Design review of a minibinder against a bacterial PIN domain nuclease

The target is a bacterial PIN domain nuclease, a component of a toxin-antitoxin system. Its binding site spans two neighboring patches, made mostly of helices and the loops that follow them.

Target sequence: MNLLLDTHIALWAIGDNPNLPQKAKELIMDPDNSVYFSSVSTWEVMMKHDAPHTNLSLTASEFVEYCEEAGYFQLNMNNKHVVAASRLDTSEAENHGHKDPFDRLLLAQAKAENYSFLTHDSKIEWYNEKCVIKV

Starting binder, 94 residues: SLNIGGYPQVVLSKILNYMLKYMKKYVPDKEAVEEVQKLVREGKPVSPMLLYSLVGQVDNEKAREFYREILDGIVAGESVKKILERIEKFAKEN

A model of the two together, with the target as the first chain:
Amino acid sequence: MNLLLDTHIALWAIGDNPNLPQKAKELIMDPDNSVYFSSVSTWEVMMKHDAPHTNLSLTASEFVEYCEEAGYFQLNMNNKHVVAASRLDTSEAENHGHKDPFDRLLLAQAKAENYSFLTHDSKIEWYNEKCVIKV
Amino acid sequence: SLNIGGYPQVVLSKILNYMLKYMKKYVPDKEAVEEVQKLVREGKPVSPMLLYSLVGQVDNEKAREFYREILDGIVAGESVKKILERIEKFAKEN
């Protein structure tokens, strides 16, 4: 299957972070699965690196390099993905005050490409999308 | 990282799973390959010596030389994308 990683999963995988869930490891290391990372995640890494509160030492260019060295394929954002994001049912997420544009775009990309979206964040379930794999 | 080639564990496990999947058809002792596959699946350490021993059991000279080179690249920390592409190309041509 084709797996799109959310930003945290990608960071944990390339950083050998013990927070990476066992189910995520099993899916990522399966040789039958193709693993993708999004330019949306690269943008999120850039924002976290630049922000004084997150203290992320990893640069956007390092994130891309490490993901590619890990054998993850790029999924570039395009207008099809942005249009798909506009069509997501955001009502439940908004009722809970969830306003993460990165999660919305990532989920929309996965849906538009018919990929599985691998995430640790239970808030993504508020979108009620079948492509979500909660780990 | 103390893993072979300095890779993150899940990345090393991916490369090893890929190599073992395609190499297995050349190894008569299928149980030896499956035991190593189990270690990788369980996230347990796999020594370079064990992997080189398994490559030495490849019963096709061209394939044995190819997978020796692949394993040397893994130990050296070469790009995973390049390693996987080389394995896939070899599998299609042989």

On the target, one patch runs from Ala13 to Val35 and the other from Glu68 to Tyr72. The binder lays its first helix and the preceding loop across the site, while its fifth helix sits by target Glu69. All structures and binding outcomes here are computed predictions, and none is measured. Each design is made from the template, meaning the best binder so far, and is compared with it.

The first design combines P8M and Y18M, and it ranks far below the starting template for predicted binding. In the template, binder Pro8 rests against target Ile14 and Asp16 from the loop before the first helix, and binder Tyr18 lies on target Pro31. The variant has no reliable placement on the target, so there are no new contacts to read, and the loss cannot be assigned to either change.

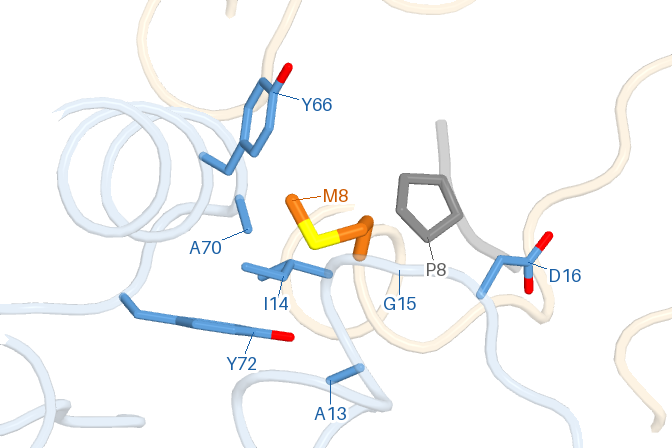
P8M is overlaid on the template's pose near target Ile14 and Asp16, with the old side chain gray, the new one orange and target residues blue. In every panel, a dashed line is a polar contact in that particular model; only those that persist from model to model count as bonds in the text.

Think of V10S as a large downgrade to predicted binding. Binder Val10, early in the first helix, nestles among target Ala13, Leu20, Lys25 and Ile28. With serine there, the complex cannot be modelled with confidence. A small hydroxyl side chain probably leaves this mostly nonpolar pocket underfilled and gives up water for little in return.

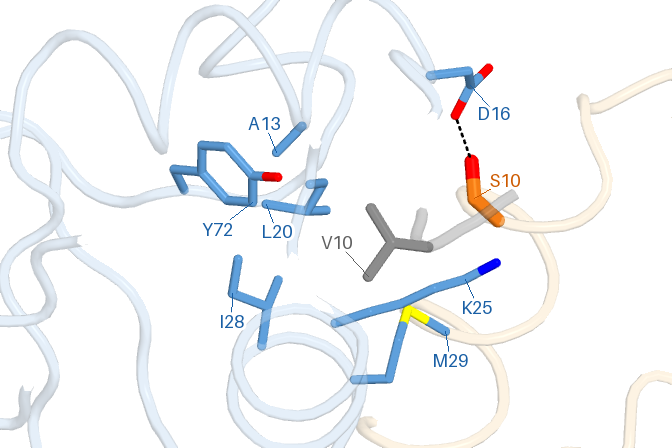
V10S is shown among target Ala13, Leu20, Lys25 and Ile28.

Q9T, within the binder's first helix, is predicted to favor binding. Binder Gln9 hydrogen-bonds to target Asp16 through its backbone. Threonine keeps that bond and adds one from its side chain to the same aspartate. The gain plausibly comes from holding a hydroxyl close to the backbone, where the carboxylate already sits. Q9T enters the template.

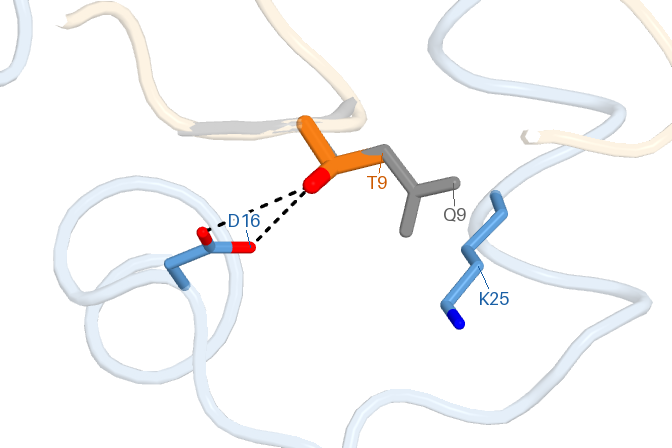
Q9T is shown with target Asp16 and Lys25.

Expected affinity with P8H is severely compromised. The proline's contacts with target Ile14 and Asp16 give way to a complex too uncertain to interpret. Proline offers a compact nonpolar ring and restricts the backbone, and the larger, more polar histidine may fail on both counts. A change at position 8 alone is thus enough for a large loss.

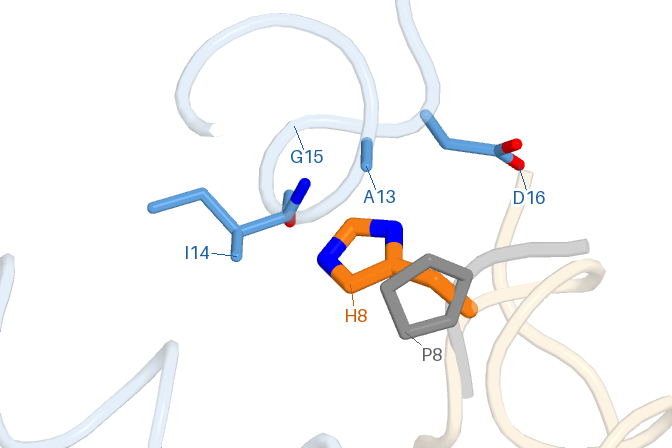
P8H is shown beside target Ala13, Ile14, Gly15 and Asp16.

After T9K and K21S together, predicted affinity is sharply reduced. In the template, binder Thr9 bonds to target Asp16, while binder Lys21 leans on target Pro31 and forms a salt bridge with Asp32. The variant yields no dependable pose. It removes both the threonine hydroxyl and the charge at position 21, and this design cannot separate their effects.

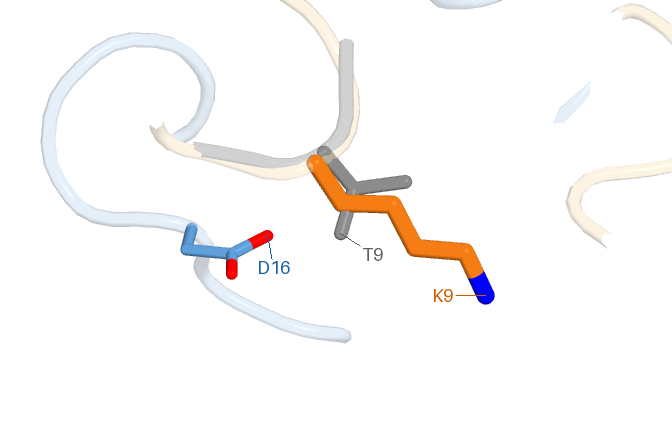
T9K is overlaid on the template's pose next to target Asp16.

As far as modelled binding goes, the pair V10E and K14Q is highly detrimental. Binder Val10 normally fills the nonpolar pocket. Binder Lys14 hydrogen-bonds to the backbone of target Ile28, Asp30 and Asn33 and lies along Met29 and Asp30. No credible complex emerges for the variant. Burying a carboxylate and replacing an ammonium group with a neutral amide could each be costly.

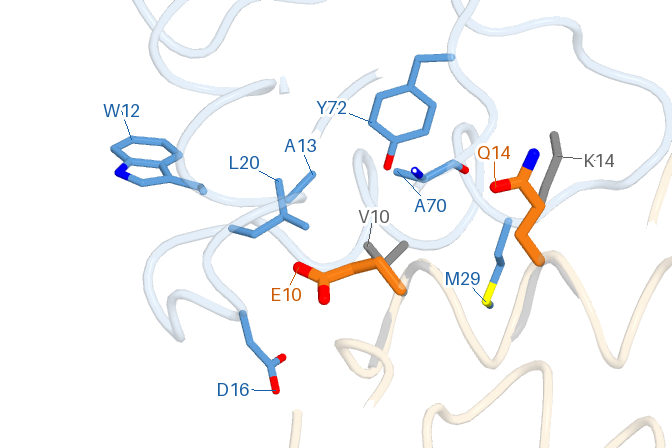
V10E and K14Q are overlaid on the template's pose, with target Ala13, Leu20, Met29 and Ala70 among the residues drawn.

Benchmarked against the template, Y18T ranks higher for predicted binding. Binder Tyr18 sits against target Pro31, whereas threonine only grazes it, so the contacts do not explain the gain. They do suggest that an aromatic ring is unnecessary at this point on the first helix. Y18T joins Q9T in the template.

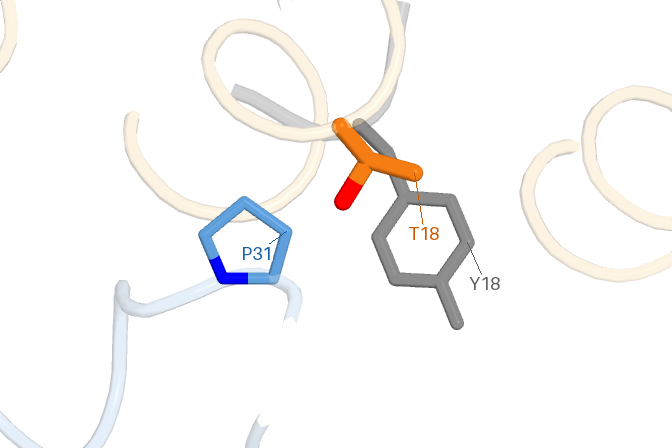
Y18T is shown with target Pro31.

M49D is best read as a neutral change for predicted binding. Position 49 lies in the binder's third helix, and neither methionine nor aspartate keeps a lasting contact with the target, which is probably why the new charge matters little. The template keeps Met49.

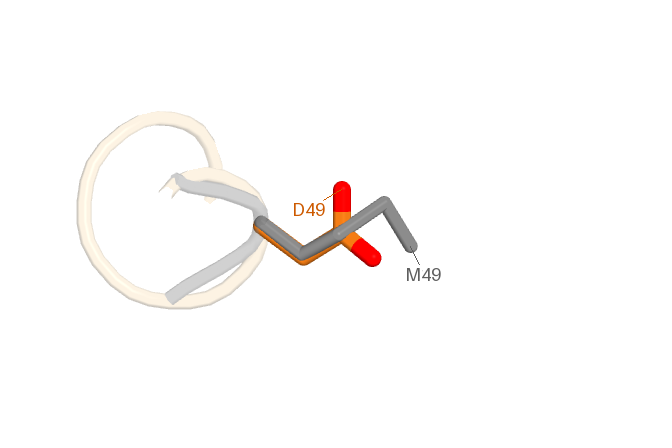
M49D is shown with no target residue close enough to be drawn.

On the binding face of the first helix, N17L favors binding in the prediction. Binder Asn17 hydrogen-bonds to the backbone of target Met29 and touches Pro31. Leucine gives up the bond and settles against both Met29 and Pro31, while binder Lys14 loses its packing against target Asp30. Methionine and proline present a nonpolar surface, and covering it appears to be worth more than the lost interactions. N17L is carried forward.

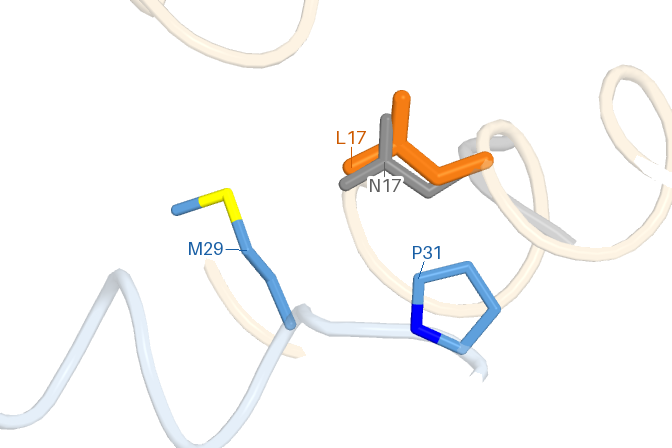
N17L is shown with target Met29 and Pro31.

With K14M and K81V together, computed affinity is badly compromised. Binder Met14 still touches target Met29 but cannot make the lysine's bonds to the backbone of Ile28, Asp30 and Asn33. In the fifth helix, binder Lys81 only brushes target Glu68, Glu69 and Gly71, and valine brushes just Glu68 and Gly71. Neighboring binder Val80 also loses its backbone bond to target Glu69. Both patches therefore lose hydrogen bonds, and either change could contribute.

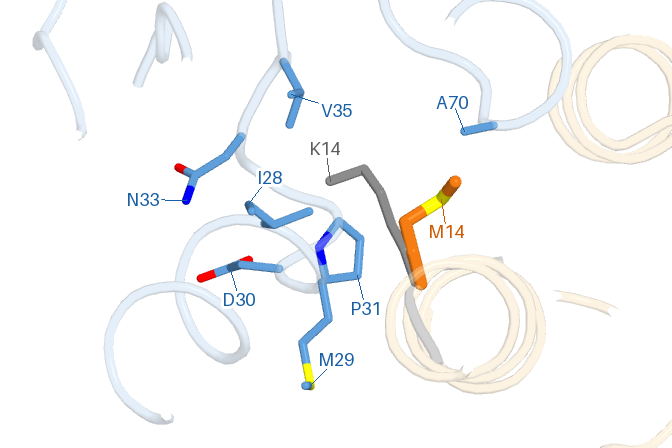
K14M is shown with target Ile28, Met29, Asp30 and Asn33.

Predicted affinity after P8S is greatly reduced. Serine stays against target Asp16 and adds a hydrogen bond to the backbone of Ala13, but the proline's contact with Ile14 is gone. Binder Arg41, in the second helix, now reaches target Met29. The new contacts evidently do not compensate, and as with histidine, the likely cost is proline's nonpolar fit or its rigidity.

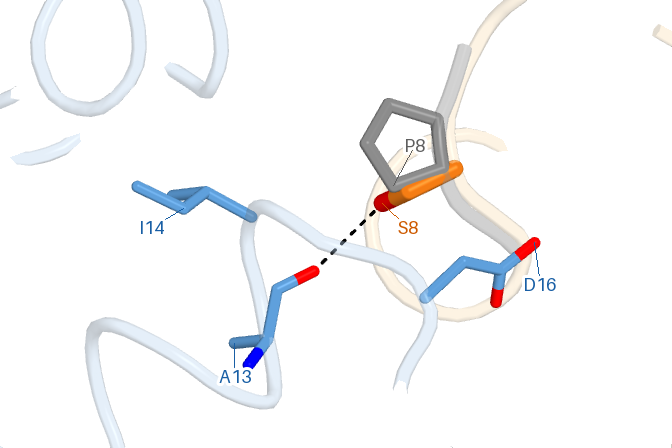
P8S is shown with target Ala13, Ile14 and Asp16.

Where predicted binding is concerned, K21L is roughly neutral. Leucine keeps the lysine's contact with target Pro31 and loses the salt bridge to Asp32, while binder Arg41 again meets target Met29. The salt bridge may be worth little, or nonpolar contact may offset its loss. The template retains Lys21.

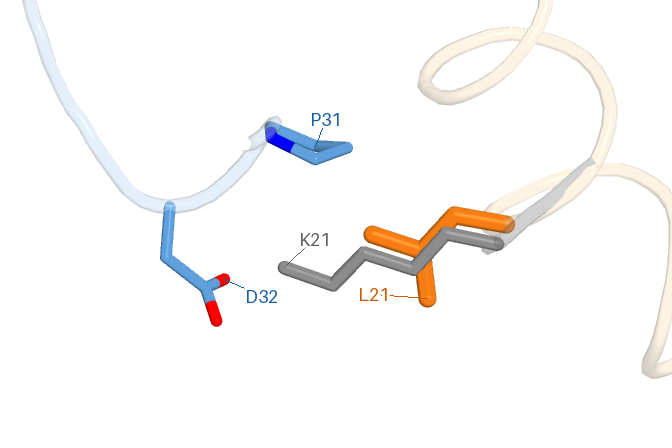
K21L is shown with target Pro31 and Asp32.

Set against the template, V10F ranks far lower for computed binding. Valine fits among target Ala13, Leu20, Lys25 and Ile28, but the phenylalanine variant cannot be placed with any certainty. The ring is probably too large. Together with the serine result, this suggests that the pocket selects for size as well as nonpolar character.

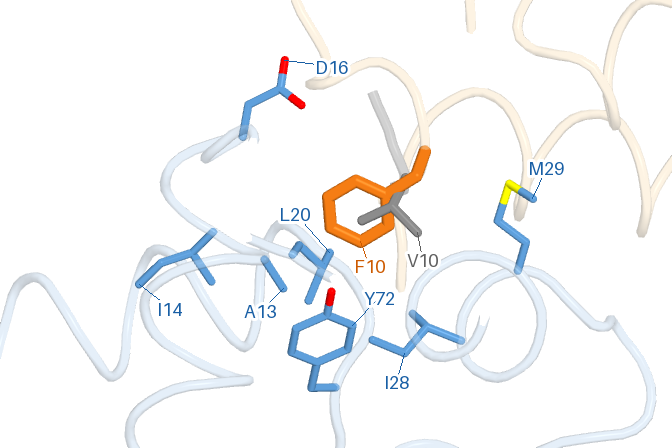
V10F is shown among target Ala13, Leu20, Ile28 and Met29.

Think of S13Q with M49D as an upgrade to predicted binding. Binder Gln13 lies against target Met29, as serine does in the template, and binder Asp49 has no persistent partner on the target. Elsewhere, binder Lys14 regains its packing against target Asp30, and binder Arg41 contacts Met29. Because M49D alone is neutral on an earlier template, S13Q is the likelier cause, perhaps because a longer side chain covers more of the methionine, though it is not tested alone. Both changes enter the template.

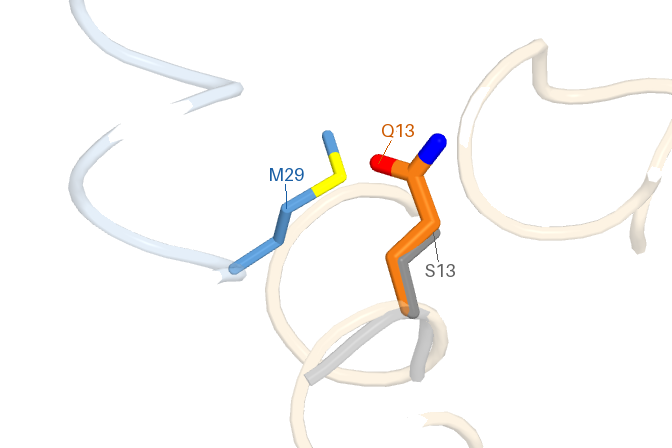
S13Q is shown with target Met29.

V10E, within the binding region, is predicted to disfavor binding strongly. The valine's seat against target Ala13, Leu20, Lys25 and Ile28 is replaced by no trustworthy pose. This time glutamate is the only change, so it is sufficient for a large loss. The pocket presumably cannot accommodate a longer, charged side chain, even with target Lys25 nearby.

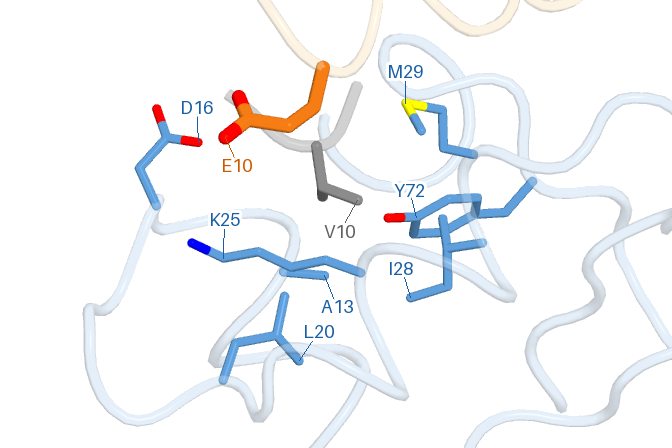
V10E is shown among target Ala13, Leu20, Lys25 and Ile28.

Expected affinity with K14L is heavily compromised. Leucine has no side-chain donor to replace the lysine's bonds to the backbone of target Ile28, Asp30 and Asn33, and the binder's position becomes uncertain. This single change agrees with the paired designs containing glutamine or methionine here, and suggests that the target backbone needs lysine's reach and charged tip.

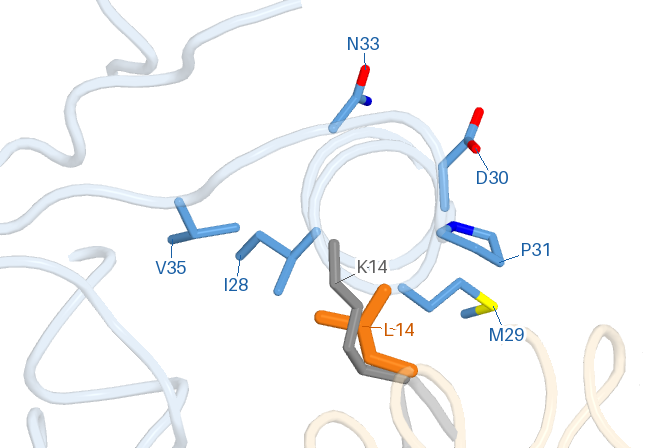
K14L is overlaid on the template's pose near target Ile28, Met29, Asp30 and Asn33.

The best design overall carries Q9T, S13Q, N17L, Y18T and M49D. It ranks far above the start for predicted binding, and its interface is modelled with confidence.

Final binder: SLNIGGYPTVVLQKILLTMLKYMKKYVPDKEAVEEVQKLVREGKPVSPDLLYSLVGQVDNEKAREFYREILDGIVAGESVKKILERIEKFAKEN

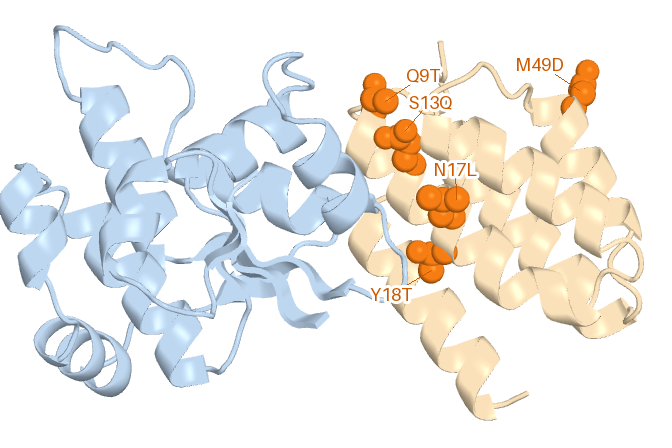
The final complex is shown with the target pale blue, the binder pale orange and the side chains that differ from the start as orange spheres.

The predictions favor a binder anchored by Pro8, Val10 and Lys14. Proline suits the surface at target Ile14 and Asp16, a small branched nonpolar side chain suits the pocket by target Leu20 and Ile28, and lysine suits the backbone of target Ile28, Asp30 and Asn33. Around these anchors, they favor threonine at binder position 9 to bond with target Asp16, leucine at 17 to cover target Met29 and Pro31, threonine over tyrosine at 18, and probably glutamine at 13. At the other patch, binder Ser79 and Val80 hydrogen-bond to target Glu69 and Val80 rests on Ala70, although neither position is varied. Binder position 21 accepts lysine or leucine, and position 49 accepts methionine or aspartate. The predictions argue against replacing Pro8, putting a polar, charged or bulky residue at position 10, or removing the charged donor at position 14.